Side-chain changes in a nanobody modelled against serine acetyltransferase

The target is serine acetyltransferase from Bacillota: MGCCDFIKADLYRYCGNTRIKDFIKQYLTAEGFRFSVWLRICCFAKKKIYTKYTIFPVALVFFKHYKYKYGYDISYNADIGPGLLIFHISNIVLAPKKVGKNMTISQGCTVGMVIKDGIKEFPIIGDNVYMAPGSKIIGGITVGNNVAVGTNCVLNKSVADDAVVVGIPGRVISYKGAKEYVNNSI

The starting binder is a nanobody, numbered sequentially along its chain: QVQLQESGGGLVQAGGSLRLSCTVSGRTYSVGILGWFRQAAGKGREFVAAMIWLHGDTYHTDSVKGRFTISKDSAKNTMYLQMNSLKPEDTAVYYCAHERRGSMRYTPETFDNWGQGTQVTVSS

Here is the predicted structure of the unmutated complex.
């Protein structure tokens, strides 16, 4: 998939459409989408020599501006699948080993590493995962596909597909999945 | 509590091909990264290839890049190592290994669980 394909996938998550007018509307009204546009441009532009020294420096300025303005601590080097949806601004850290497609993340969420025996360990997160406000996915764990992590939940242990996890520390309360929360999936 | 079982080793002539299998059982949802390592006589275990199990992303050491291909069959919970253009220096015991921690390094100390190994011998 190329840069445009990722941006179209992200756009689809916000409005269910990928037309030019939908792009313009969401770019002007949705902070999460605006940020993800520059996230994707930076990610792809640094990989090719003829864009690395032309587009990437300009894109990096816009990326850093919105990163700080909206409080999205997400690296353009992070391996984040297409269809990223960020509901609200601020206090987001998204630092996985890899997260799949249709990631849905809200304000106050953290996906972060732990250090064990001198080794940084990062979460591996599947497709169609929903992170409710304030939820945390921490450490070298695997989170399956279609998992919902409840408000303020601290998930520090691996969970299977379709798990619904709540509490501190996170406990599975059902296997009904995240379909109610992950709309316009690709 | 993940169990790994390798199969498919054997004797093959230089330039030949062989496919190794690693079948995963137990708590498969906790598998992060599956890898292939090899150990030649008198040497330590060296990294060959790995896969992020959930996503299928693959990585290879430089010496086998272009010759070896790692793949999976999710329905059978099986990872494969297709070895083409085999050379006598590829002769080793090949191990399947598992690590759940999402480490950025592919070394023996980052992997939690190991299969029993399968011998691959490449004759000149």

All structures and binding effects are computed predictions, with no experimental measurement behind them.

The first step puts arginine in place of the binder's His55, isoleucine in place of Gly102 and arginine in place of Met104. His55 touches target Lys98 and Gly126 and hydrogen-bonds to the Ile125 backbone, Gly102 grazes the surface around Phe122, and Met104 rests on Lys97 and Phe122. This binder should bind far less avidly than the starting sequence, which remains the parent. No reliable pose emerges. Added positive charge near the target's lysines and added bulk at 102 are both plausible causes.

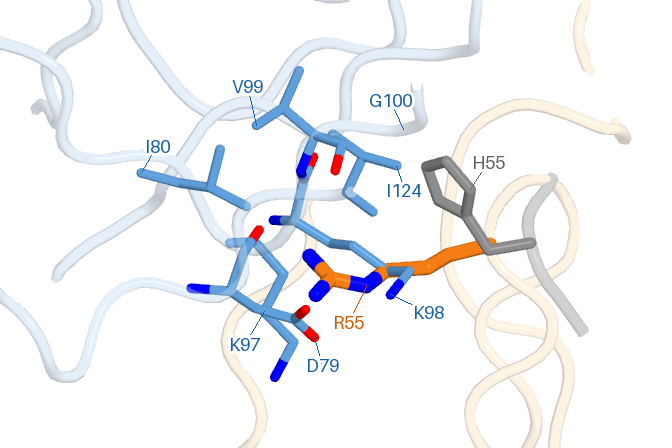
Arginine in place of His55, overlaid on the parent's pose near target Lys97, Lys98 and Ile124, with the old side chain gray, the new one orange and target residues blue. Here and below, any dashes link polar atoms that lie close in one sampled model; only those that persist from model to model count as bonds in the text.

The next step puts phenylalanine in place of His55, leucine in place of Arg100 and serine in place of Gly102. Arg100, in CDR3, only brushes target Gly140 to Thr142. This form is predicted to grip more tightly and becomes the parent sequence. In a shifted pose, Phe55 covers target Lys98, Gly100 and Ile124 to Gly126, while Leu100 meets Ser158. Ser102 lies against Ile124 and hydrogen-bonds to the backbones of Phe122, Gly140 and Ile141. A flat ring and a small hydroxyl group seem suited to these backbone-rich surfaces, though this step cannot apportion credit.

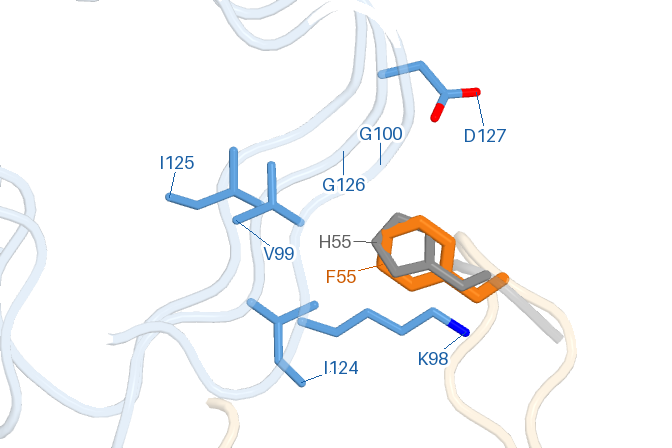
Phenylalanine in place of His55, with target Lys98 to Gly100 and Ile124 to Asp127.

Phenylalanine is then tried in place of Leu100, which packs against target Ser158 and bonds to it through the main chain. Binding-wise, the variant is predicted to be impaired, and leucine stays. The hydrogen bond survives but the packing does not, perhaps because the rigid ring cannot settle where leucine does.

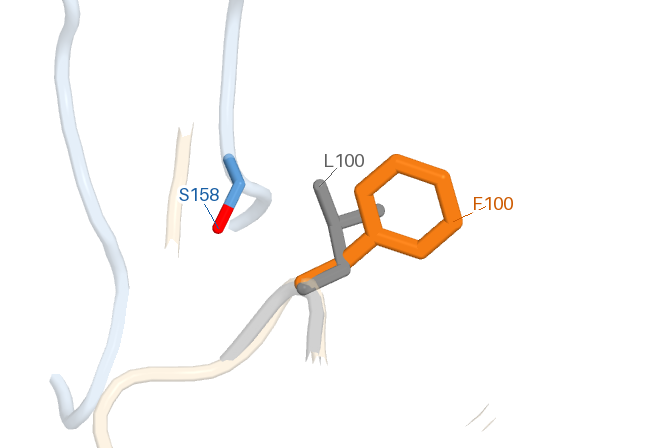
Phenylalanine in place of Leu100, beside target Ser158.

The following step puts threonine in place of Val31, leucine in place of Ile52 and lysine in place of Ser102. Val31 touches target Thr142 and Val159, Ile52 touches Ile124, and Ser102 bonds to the target backbone. The resulting binder should bind far less avidly than the parent sequence, which is kept. The model cannot place it with confidence. A long lysine in serine's close quarters is a likely cause, but the other changes may contribute.

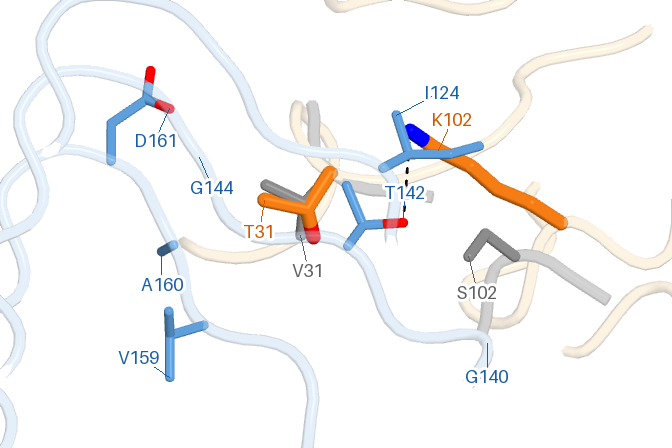
Threonine in place of Val31 and lysine in place of Ser102, with target Ile124, Gly140, Thr142 and Val159.

Aspartate goes in place of Phe55, the CDR2 ring lying across target Lys98, Gly100 and Ile124 to Gly126. The Asp55 form is expected to grip far less tightly and is dropped. It makes a salt bridge with Lys98 but leaves the rest of the patch, and the binder's Ser102 slips off Ile124. An ion pair apparently cannot replace the ring's broad coverage.

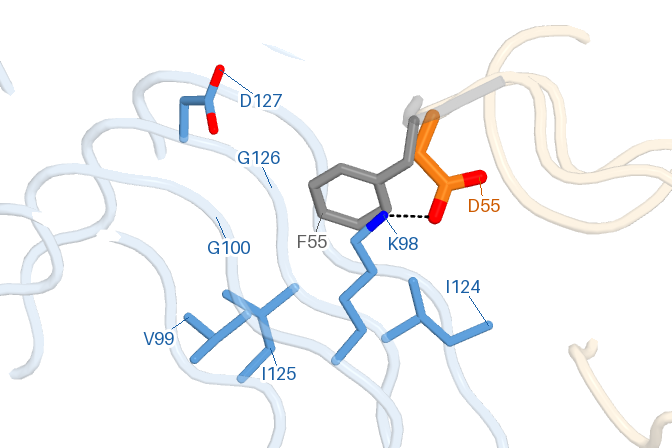
Aspartate in place of Phe55, with target Lys98, Gly100 and Ile124 to Gly126.

Next comes leucine in place of Arg101, which forms a salt bridge with target Glu121 while sitting near the like charge of Lys116. Predicted binding is severely impaired, so arginine is retained. No trustworthy pose is found. Arginine's reach and charge probably matter more than any repulsion from Lys116.

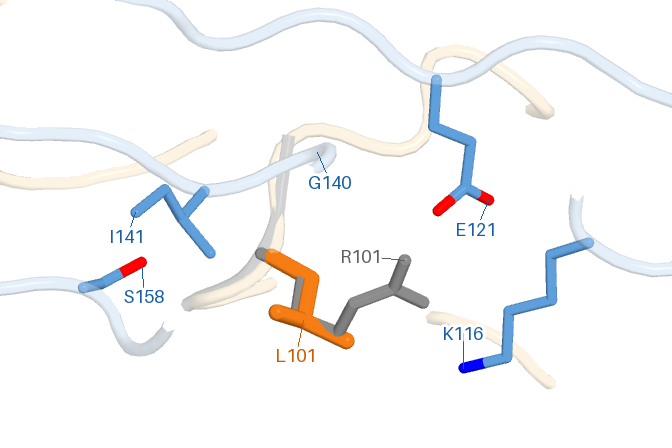
Leucine in place of Arg101, with target Lys116 and Glu121.

Another step puts arginine in place of Ile52, which touches target Ile124, and valine in place of Leu100, which touches Ser158. This binder should bind much less avidly than the parent sequence and is discarded. Its position on the target is unresolved. A charge against Ile124 would plausibly be costly, and valine may be too short, but neither is tested alone.

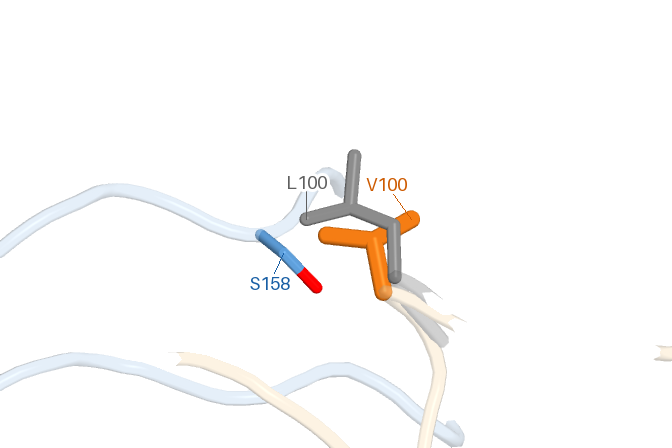
Valine in place of Leu100, superimposed on the parent's pose beside target Ser158.

Glutamine is introduced in place of Leu54, which rests against target Thr142 and Gly144. The Gln54 form is predicted to grip more tightly and becomes the parent sequence. Its amide hydrogen-bonds to target Asp127 and Asn145, polar partners that a leucine side chain cannot satisfy. In CDR1, Ser30 gains a bond to target Asp161 and Tyr29 settles on Val159 and Ala160, apparently outweighing contacts lost by the binder's Gly32 and Leu100.

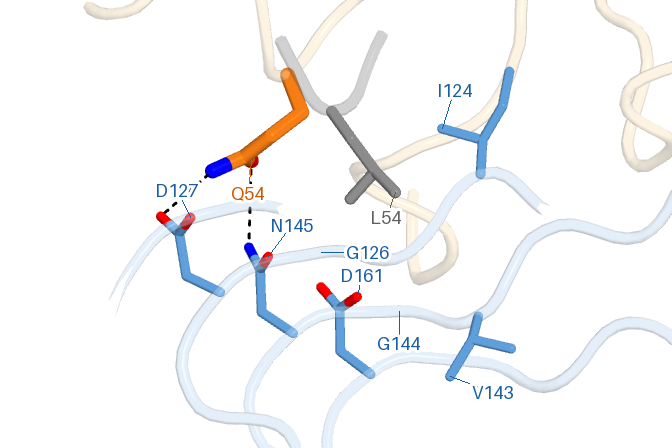
Glutamine in place of Leu54, with target Asp127, Gly144, Asn145 and Asp161.

Histidine then goes in place of Gln54, the partner of target Asp127 and Asn145. Binding-wise, the variant is computed to be strongly impaired, and glutamine stays. His54 keeps the bond to Asn145 and touches Gly126 but misses Asp127. Polarity alone seems insufficient, and the flexible amide may fit where a ring cannot.

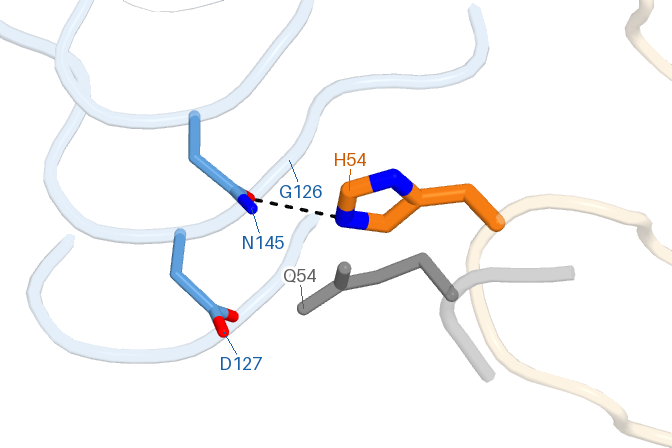
Histidine in place of Gln54, with target Gly126, Asp127 and Asn145.

The next step puts phenylalanine in place of Tyr29 and glutamate in place of Asp57. Tyr29 lies on target Val159 and Ala160, and Asp57 forms a salt bridge with Lys98 close to the acidic Asp79. This binder should bind less avidly than the parent sequence, so neither change is kept. Phe29 has no stable contact, and Glu57 loses Lys98 while remaining near Asp79. The binder's Val31 also leaves target Ile124, Val143 and Gly144, suggesting a wider loosening of CDR1.

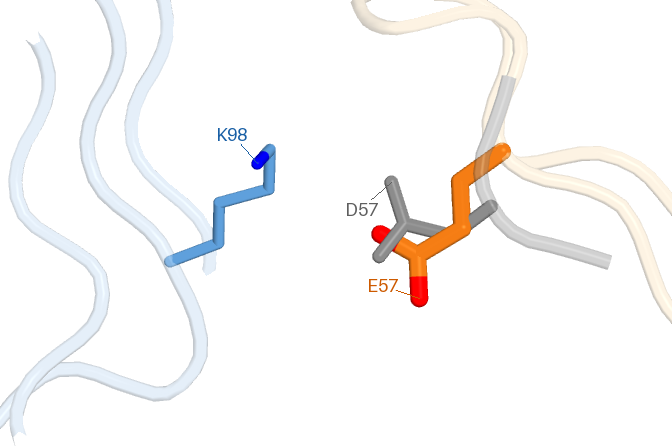
Glutamate in place of Asp57, beside target Lys98.

Valine in place of Gly32 is combined with glycine in place of Glu109. Gly32 just reaches target Thr142, and Glu109 has no lasting contact. This form is expected to grip more tightly and becomes the parent sequence. Neither new residue holds the target steadily, but the Val31 backbone now bonds to target Thr142 and Met104 rests on Lys97. The benefit may come indirectly through loop shape, and cannot be assigned to either change.

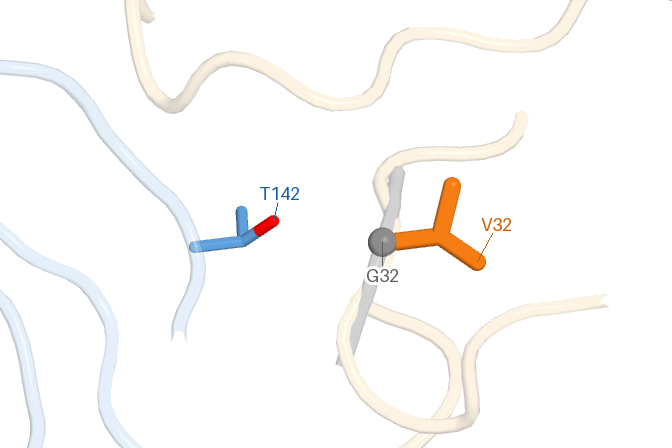
Valine in place of Gly32, near target Thr142.

Phenylalanine in place of Tyr29, which still lies on target Val159 and Ala160, is now tried alone. Predicted binding is essentially unchanged, and the parent keeps tyrosine. Phe29 makes the same contacts, so the hydroxyl appears dispensable in this background.

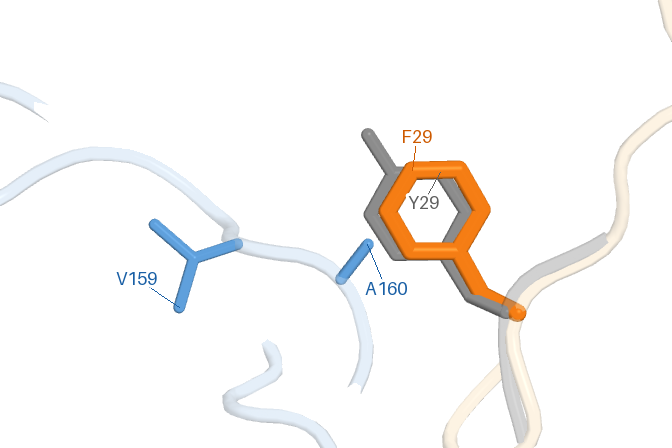
Phenylalanine in place of Tyr29, with target Val159 and Ala160.

A further step combines phenylalanine in place of Tyr29, glutamate in place of Asp57 and lysine in place of Arg105. Tyr29 and Asp57 have their earlier partners, while Arg105 forms salt bridges with target Asp117 and Glu121, bonds to the Lys116 backbone and lies against Ile119. This binder should bind less avidly than the parent sequence and is set aside. Phe29 stays put, Glu57 loses Lys98, and Lys105 keeps only Asp117 and Ile119. Lysine's amino group probably cannot span as many partners as arginine's guanidinium, although that change is not isolated.

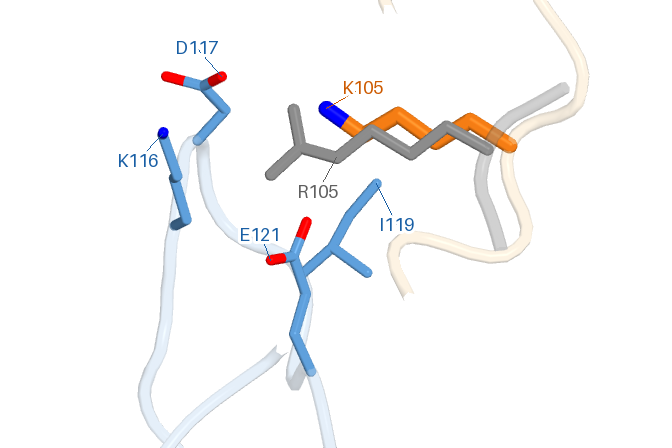
Lysine in place of Arg105, with target Lys116, Asp117, Ile119 and Glu121.

Glutamate in place of Asp57, the partner of target Lys98, is then tested by itself. The Glu57 form is predicted to grip about as tightly, and aspartate is retained. The salt bridge disappears, as do some contacts of Tyr29 and Met104, while the binder's Arg27 gains a bond to target Tyr175. The bridge thus seems expendable. This makes Lys105 a suspect in the previous step, though the changes at 29 and 57 may also be costly together.

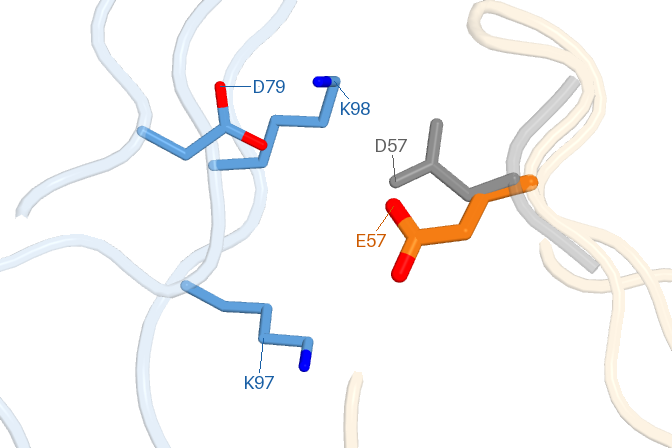
Glutamate in place of Asp57, with target Asp79, Lys97 and Lys98.

Histidine returns in place of Phe55, which spans target Lys98, Gly100 and Ile124 to Gly126. Binding-wise, the variant is predicted to be impaired, so phenylalanine stays. His55 touches Lys98 and bonds to the Ile125 backbone but covers less surface. The pose shifts, and the binder's Ser30 and Val31 lose their hydrogen bonds. Like the aspartate result, this points to a preference for a broad nonpolar ring.

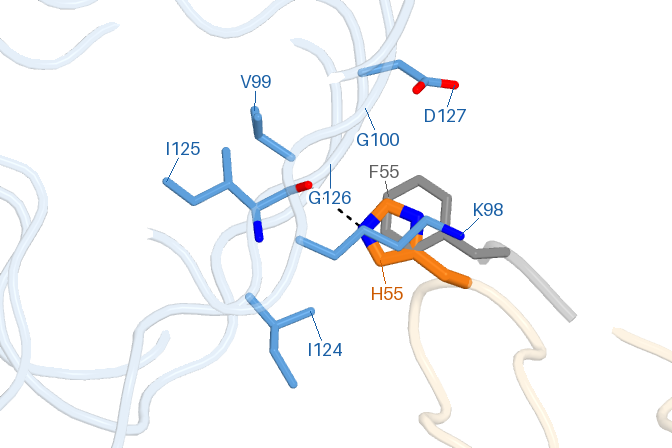
Histidine in place of Phe55, with target Lys98, Gly100 and Ile124 to Gly126.

The next step puts arginine in place of Ser30, which bonds to target Asp161, and aspartate in place of Met104, which rests on Lys97. This binder should bind far less avidly than the parent sequence and is not carried forward. Arg30 finds no steady partner, and Asp104 moves to target Lys120 and Phe122. Despite new bonds to Lys97 from neighbouring residues, Ser102 loses target Ile141, and Arg105 loses Lys116 and Asp117. Either change may be responsible, and placing opposite charges nearby evidently does not ensure a salt bridge.

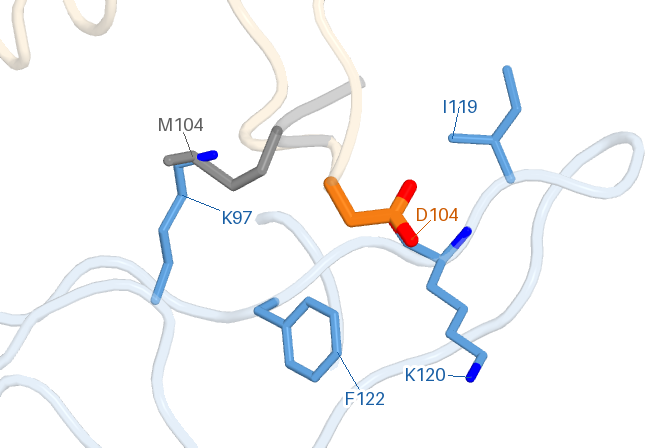
Aspartate in place of Met104, with the parent binder overlaid on the new pose near target Lys97, Lys120 and Phe122.

Tryptophan goes in place of Tyr29, the ring on target Val159 and Ala160. The Trp29 form is expected to grip about as tightly, and the parent is kept. The larger ring has the same partners. In a shifted pose, contacts gained by Val32 and Gln54 may offset those lost by Ser30 and Val31.

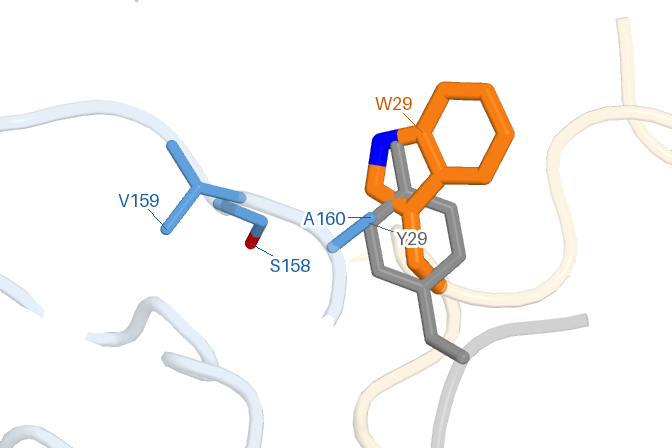
Tryptophan in place of Tyr29, with target Ser158, Val159 and Ala160.

Phenylalanine is then put in place of Tyr106, which has no steady target contact in the parent sequence. Binding-wise, the variant is predicted to be improved, and the change is kept. Phe106 does not engage the target either, so the contacts leave the gain unexplained.

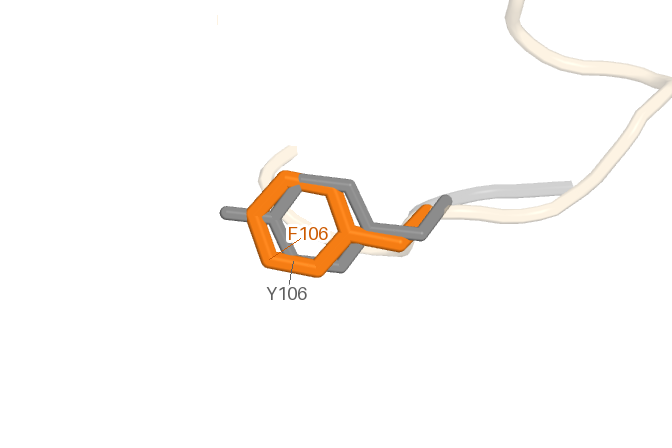
Phenylalanine in place of Tyr106, with no target residue near enough to be drawn.

This variant is the best overall, with a confidently modelled interface and far better predicted binding than the starting binder. It carries Val32, Gln54, Phe55, Leu100, Ser102, Phe106 and Gly109: QVQLQESGGGLVQAGGSLRLSCTVSGRTYSVVILGWFRQAAGKGREFVAAMIWQFGDTYHTDSVKGRFTISKDSAKNTMYLQMNSLKPEDTAVYYCAHELRSSMRFTPGTFDNWGQGTQVTVSS

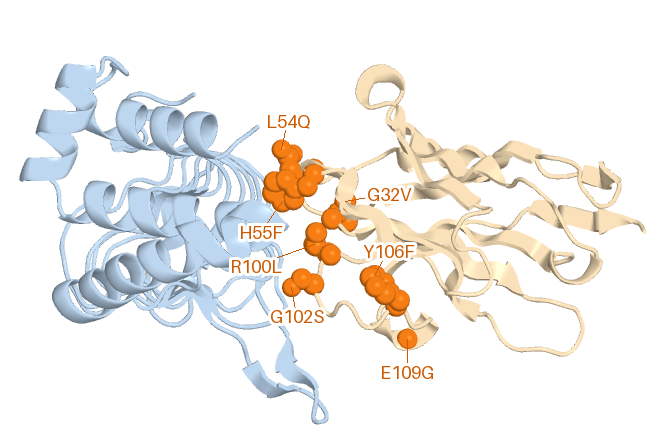
The whole final complex, with the target pale blue, the binder pale orange and side chains that differ from the start as orange spheres.

The predictions favor a binder that surrounds target Ile124 with nonpolar side chains at 31, 33, 52 and 55, with phenylalanine at 55 extending across to Lys98 and Gly126. Around this core they favor glutamine at 54 for target Asp127 and Asn145, and leucine over phenylalanine at 100 near Ser158. The best models also use serine at 102 against the target backbone, serine at 30 for Asp161, methionine at 104 on Lys97 and arginine at 105 for Asp117 and Glu121, though none of these is tested alone. Arginine is favored over leucine at 101, even though its salt bridge is absent from the final model. Position 29 accepts any aromatic ring tried, and 57 either acid, when changed singly. Val32, Phe106 and Gly109 are retained without a direct contact to explain them.

The predictions disfavor histidine at 54 and histidine or aspartate at 55. On the weaker evidence of combined changes, they also argue against bulky residues at 102 and new charges at 30, 52 or 104.